# Mutating a minibinder against a Pseudogymnoascus cyanovirin-N domain protein

The target is a cyanovirin-N domain-containing protein from an unclassified Pseudogymnoascus, possibly one domain of it.

Target sequence: MHFTGTALSLLLALPLPLANPCASGEIGIGYTVFTSIGTGPGGPGPTHVDSTIFADNCDTLDNAADRSNFCTASWSDGYGASCYENDALSVLVPGQLYFPCYKPSGNGLCGNFLFGHAQVFFCCQKLG

The site lies mostly on strands, which present aromatic side chains (Y84, F99, Y102), aliphatic ones (L89, L92, L97, P100) and the acidic D87, with L127 in a loop. The binder has 86 residues and meets this surface with four strands.

Starting binder: QSDDVKAYRRERDGAVFFLIIFRGNPIAQRVKKDGKVRMSYDLPPEDADALRRALDRVARQFGGVRFRVRPNEEDPNKLDVEAELL

Co-folded model of the target and the binder:
């Protein structure tokens, strides 16, 4: 099999950086999921889910620890979400309302960590 | 203030979205074509008449939509808003 020679583009293809799930100027809302995975005597720990509001570059704008439903999460002052049947409709950050929200066309991944991932479930357009 | 309302209408993915800012409170709804949606908001019952008037103005502005306001039967500190596309 000589695919290694003729598949040079495949062997030299670097992993593409994760595409941001939301367009420039939008924000995302979803979850940060992580598991404590150790090689120590205790072994892997439990999985944790935080509700998270993301910038368009996947930076965390706000995080609600141990909240697996962003529609009922307790956000920091000036942050919030409005939902219908667990779908986000709008998201508030300090000084800016984002509306409407929609599901990203891809998988919504905002990074993949050794022990978890961050995932956007809705992207929200900047209002005005 | 009670007479002033900011309202936005957007269409996306086969649904019409409304955002109405009423006395600083965002009222957001998503209504599918030929659909009706009812949601509850943390608004005191004494605001119901003012909210009805504001939503009637929004309905006249955009056309093709009807809003209705009712007290929430389970929580007296909430109002229900129903949006229906016509």

All structures and binding outcomes here are predicted by computation; none is measured. Each round mutates the parent sequence, the best design so far, and is compared with it.

## Round 1. V16->I

With V16->I, computed binding goes down. Binder V16, on strand 2, has no stable contact with the target, yet the variant cannot be placed reliably. The contacts do not explain the loss.

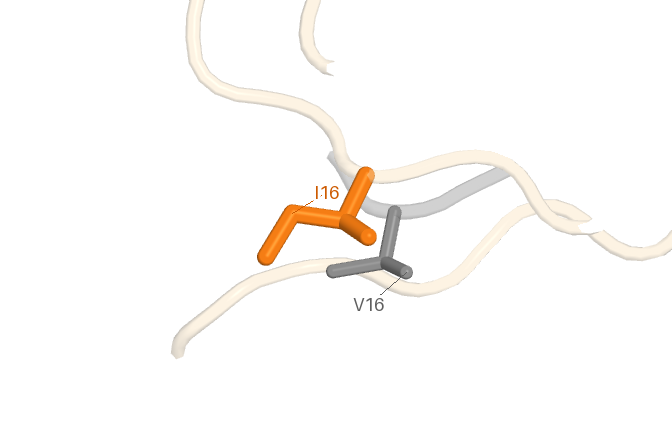
V16->I, with no target residue near enough to draw; close-ups show old side chains in gray, new ones in orange and target residues in blue. Each close-up shows one of several predicted models, with close polar atoms joined by dashes; a bond that most other predictions lack is treated as absent in the text.

## Round 2. Y8->L/L19->M

The pair Y8->L/L19->M lowers computed binding. In the parent, Y8 on strand 1 rests against target L127, and L19 on strand 2 against target L97 and F99. The variant's position is uncertain, and either altered hydrophobic contact could be responsible.

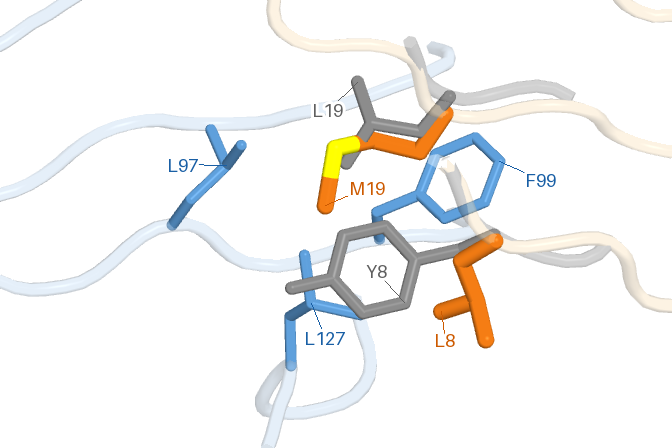
Y8->L/L19->M laid onto the parent's pose, with target L97, F99 and L127.

## Round 3. L19->F

Under L19->F, computed binding goes down, and no dependable binding mode emerges. Phenylalanine is still hydrophobic, so the space beside target L97 and F99 probably selects for shape too, suiting leucine better than a rigid ring.

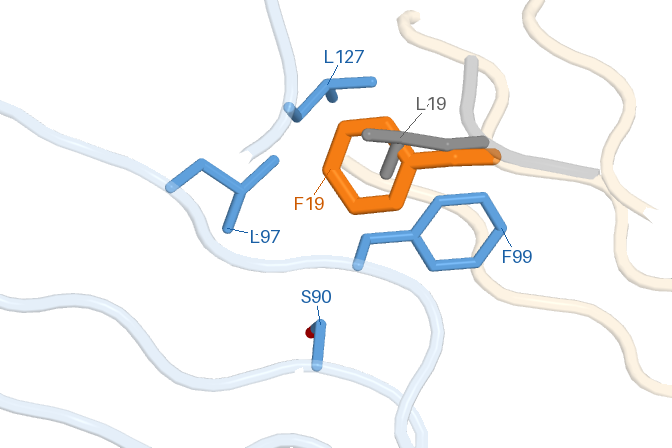
L19->F, with target S90, L97, F99 and L127.

## Round 4. F18->I

F18->I leaves computed binding about level, and the parent stays. Both side chains only graze target F99 from strand 2, so the ring appears to add little to the interface.

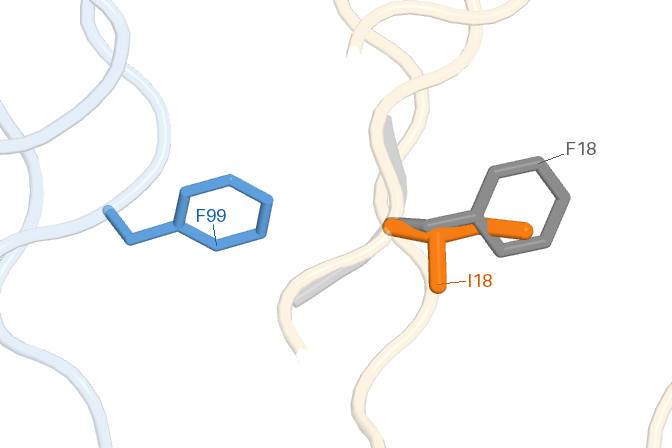
F18->I, with target F99.

## Round 5. F17->H

With F17->H, computed binding goes up, and this variant becomes the parent sequence. On strand 2, phenylalanine lies against target L89, F99 and P100; histidine keeps F99 and P100 but gives up L89. A smaller, more polar ring may fit better here, although the contacts alone do not explain the gain.

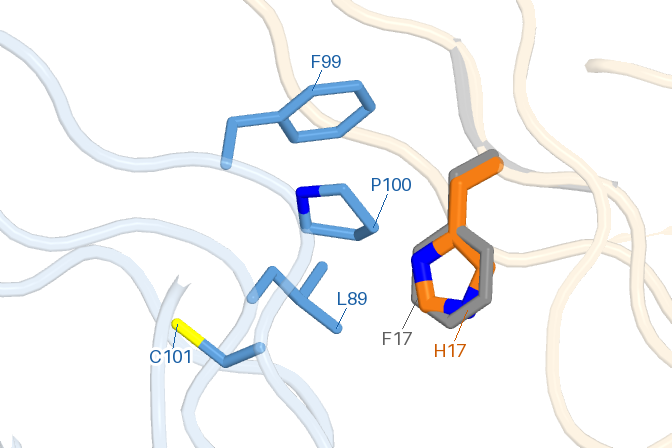
F17->H, with target L89, F99, P100 and C101.

## Round 6. L19->K

L19->K sends computed binding sharply down, leaving no credible pose. Lysine would bring a charge against the nonpolar target L97 and F99, and shedding its water there is likely to be costly.

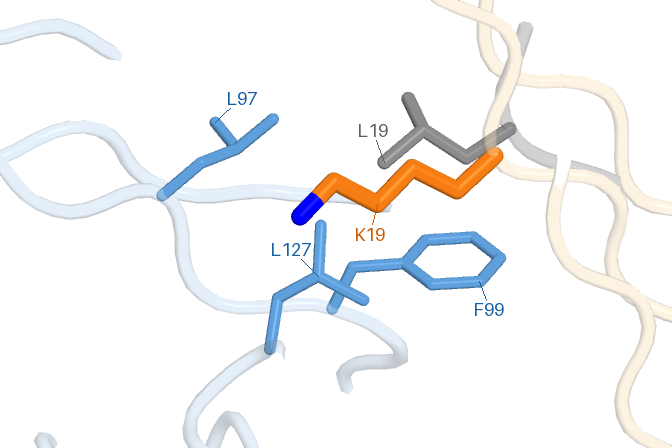
L19->K laid onto the parent's pose, with target L97, F99 and L127.

## Round 7. R12->N/Q29->Y

After R12->N/Q29->Y, computed binding falls steeply. Parent R12, on strand 1, lies against target Y102, while Q29, on strand 3, only skims target L89. The variant cannot be positioned with confidence. Asparagine may be too short to reach Y102, but the bulky tyrosine could also interfere.

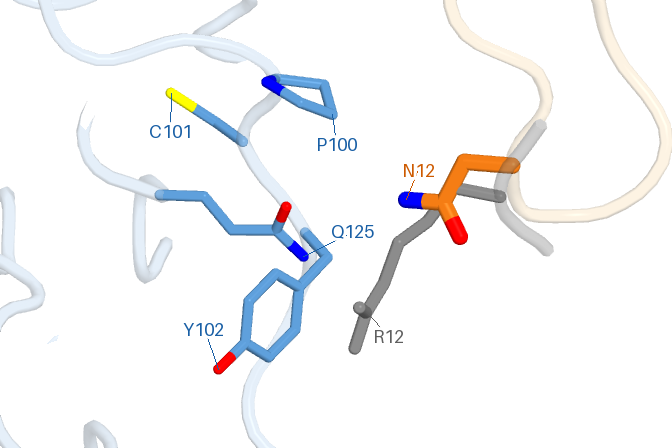
R12->N, with target P100, C101, Y102 and Q125.

## Round 8. R12->V/L19->Q

For R12->V/L19->Q, computed binding goes down by a wide margin, and the pose is unresolved. Valine shortens the side chain that meets target Y102, and glutamine brings a polar amide toward target L97 and F99. Either could account for the drop.

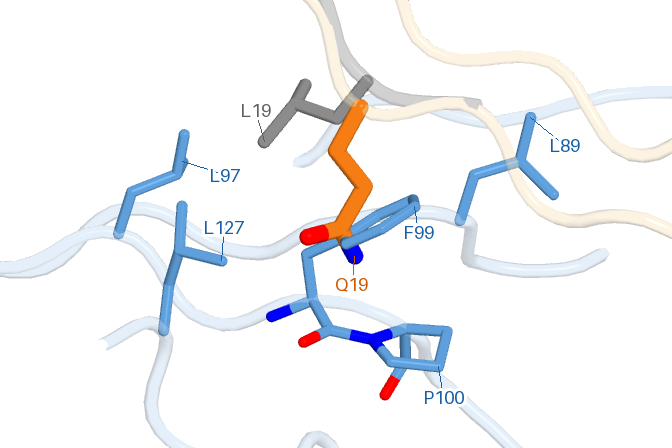
L19->Q laid onto the parent's pose, with target L89, L97, F99, P100 and L127.

## Round 9. P26->I/Q29->M

P26->I/Q29->M raises computed binding, and both mutations are carried forward. On strand 3, P26 hardly reaches target L97, whereas I26 sits against it. Binder I21 also takes over the L97 contact from L19. M29, like the glutamine before it, only brushes target L89. Better hydrophobic cover of L97 is a plausible cause, but neither mutation is tested alone.

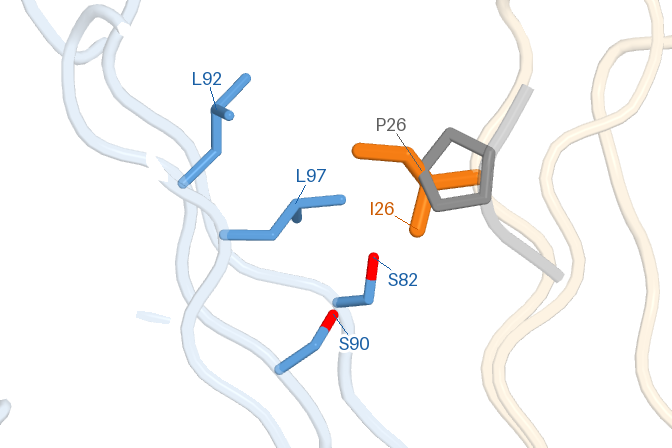
P26->I, with target S82, S90, L92 and L97.

## Round 10. H17->W/L19->K

With H17->W/L19->K, computed binding goes far down, and no reliable complex is predicted. In the parent, H17 meets target F99 and P100, and L19 meets F99. L19->K alone causes a large drop in round 6, so this result says little about tryptophan.

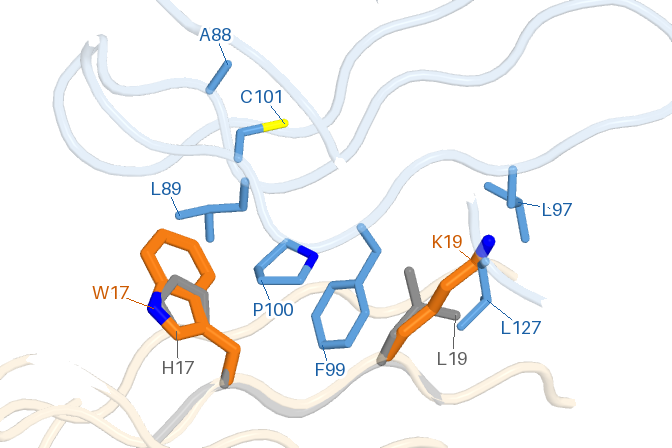
H17->W/L19->K laid onto the parent's pose, with target A88, L89, L97, F99, P100, C101 and L127.

## Round 11. D13->R/M29->I

Computed binding under D13->R/M29->I goes down. Binder D13, in a loop, grazes target Y102, whereas R13 hydrogen-bonds to the backbone of target K103. Position 29 remains marginal to target L89, and the L97 contact passes from binder I21 back to L19. The new hydrogen bond brings no net gain, and the cause of the loss is unclear.

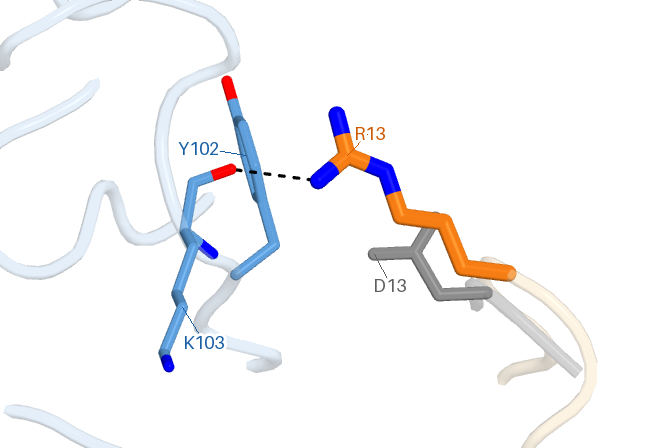
D13->R, with target Y102 and K103.

## Round 12. I26->F

I26->F reduces computed binding. The ring still touches target L97, while binder L19 again replaces I21 against that residue. Isoleucine's compact, branched shape may simply fit L97 better than a broad aromatic ring does.

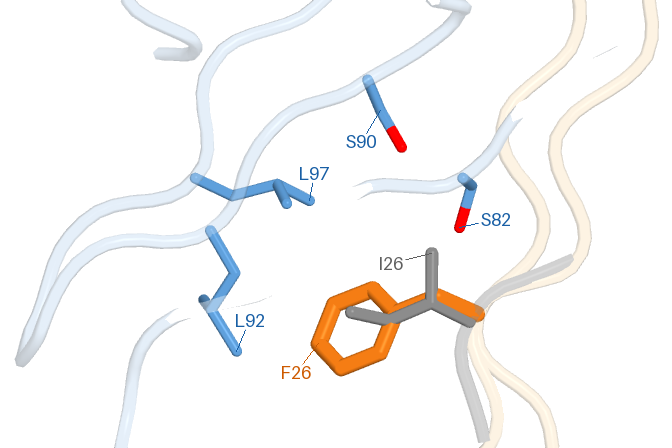
I26->F, with target S82, S90, L92 and L97.

## Round 13. L43->V

After L43->V, computed binding is essentially unchanged, and the mutation is not kept. Neither side chain at this binder loop position makes lasting contact with the target.

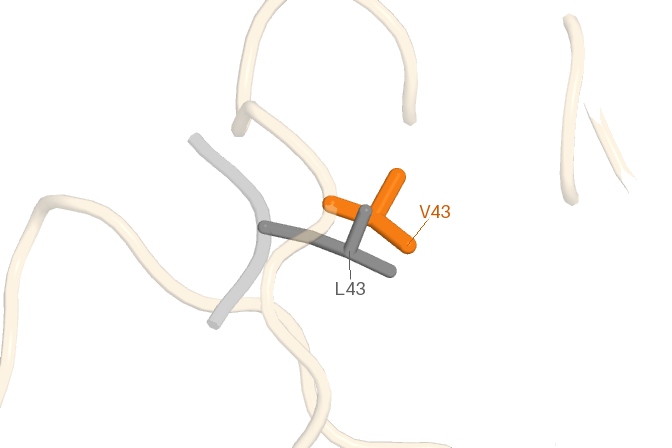
L43->V, with no target residue near enough to draw.

## Round 14. R30->Q

With R30->Q, computed binding goes down sharply. R30, on strand 3, forms a salt bridge with target D87 and lies against L89. Glutamine keeps the L89 contact but loses D87. The pairing of opposite charges therefore appears to be an important anchor on this largely nonpolar site.

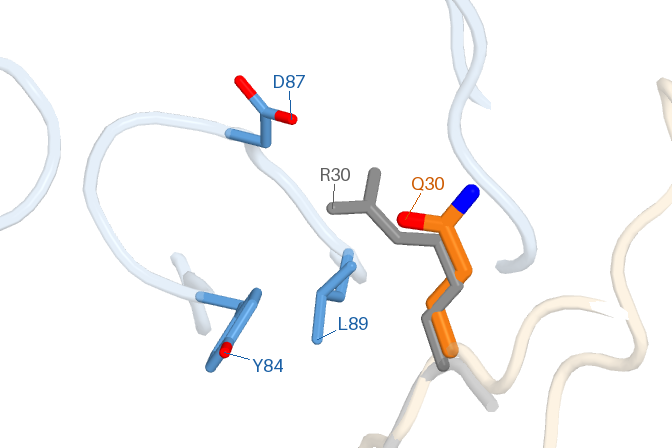
R30->Q, with target Y84, D87 and L89.

## Round 15. F18->M

F18->M holds computed binding about steady and is not adopted. Methionine, like phenylalanine, only skims target F99. Binder L19 replaces I21 against target L97 here too, so that exchange alone probably does not explain the losses in rounds 11 and 12.

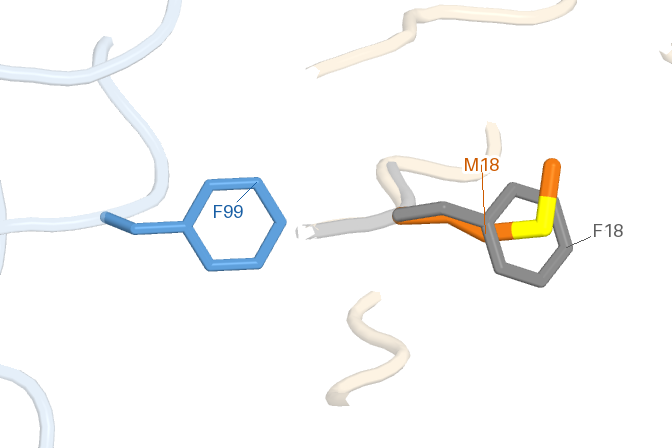
F18->M, with target F99.

## Round 16. R38->K

R38->K makes no clear difference to computed binding, so the parent stands. This strand 4 position keeps its positive charge and has only a glancing contact with target Y84 either way.

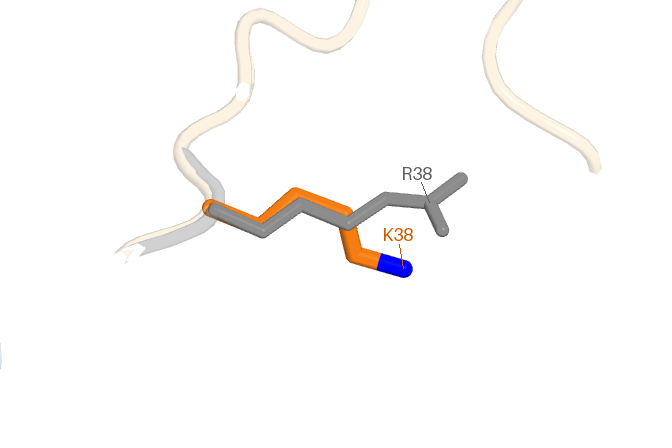
R38->K, with no target residue near enough to draw.

## Round 17. R12->W/M39->R

On making R12->W/M39->R, computed binding goes down heavily, and the binder's placement becomes uncertain. Parent R12 meets target Y102, and M39, on strand 4, meets target Y84 and L89. A charge on that hydrophobic patch may be unfavorable, but its effect cannot be separated from that of the bulky tryptophan.

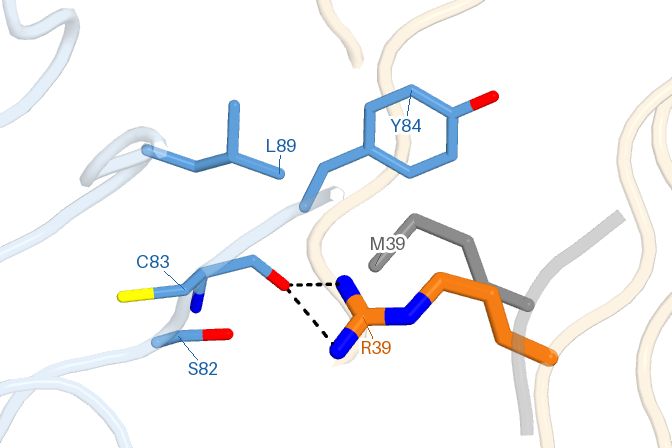
M39->R, with target S82, C83, Y84 and L89.

## Round 18. Y41->Q

With Y41->Q, computed binding goes up, and the mutation joins the parent sequence. Neither residue at this strand 4 position contacts the target consistently. The interface contacts offer no explanation, and the effect may be indirect.

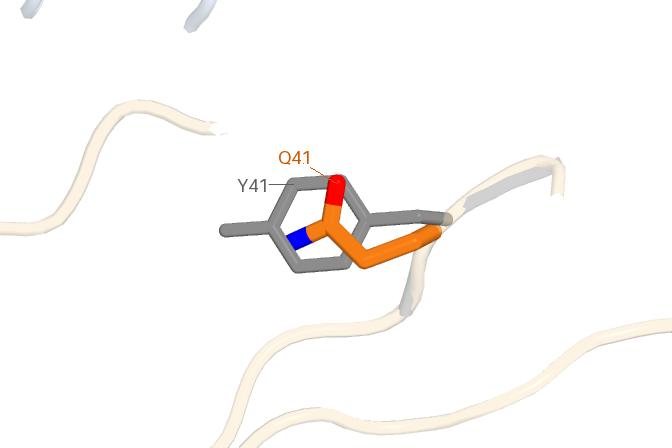
Y41->Q, with no target residue near enough to draw.

## Round 19. I26->L/V37->A

I26->L/V37->A brings computed binding far down. L26 still meets target L97, but binder I21 no longer does. On strand 4, V37 rests against target Y84, a contact that the shorter alanine loses. Hydrophobic packing thins in both places, and either mutation may contribute.

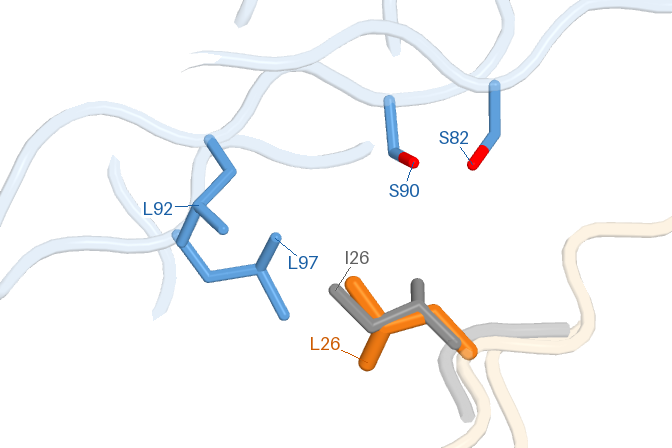
I26->L, with target S82, S90, L92 and L97.

## The final design

The best design is the round 18 variant, carrying F17->H/P26->I/Q29->M/Y41->Q. Its computed binding is far above that of the starting binder, and its interface is predicted with confidence.

Final binder: QSDDVKAYRRERDGAVHFLIIFRGNIIAMRVKKDGKVRMSQDLPPEDADALRRALDRVARQFGGVRFRVRPNEEDPNKLDVEAELL

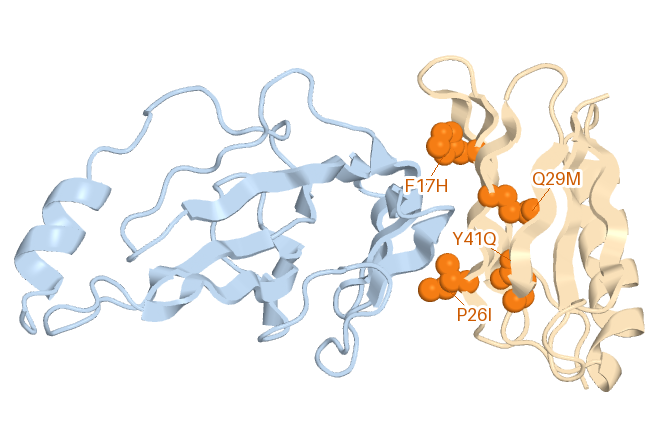
The final complex, with the target in pale blue, the binder in pale orange and side chains that differ from the start as orange spheres.

## What the target wants from a binder

The predictions favor closely fitted hydrophobic side chains along the target's strands, together with a salt bridge. Binder R30 supplies that bridge to target D87 and, with A28, covers L89. Binder L19 meets target F99, I21 and I26 cover L97, and V37 and M39 cover Y84. At target F99 and P100, histidine is preferred to phenylalanine at binder position 17, with R10 alongside.

Binder Y8 against target L127 and R12 against target Y102 complete the interface. Replacements there, as at V37 and M39, occur only in double mutants, all with lower computed binding, so their individual importance is uncertain.

The predictions argue against a positive charge at binder position 19, phenylalanine at 19 or 26, and loss of the charge at 30. Positions 18, 38 and 43 tolerate the conservative changes tried. Residues outside the interface can still matter, since the models favor valine over isoleucine at 16 and glutamine over tyrosine at 41.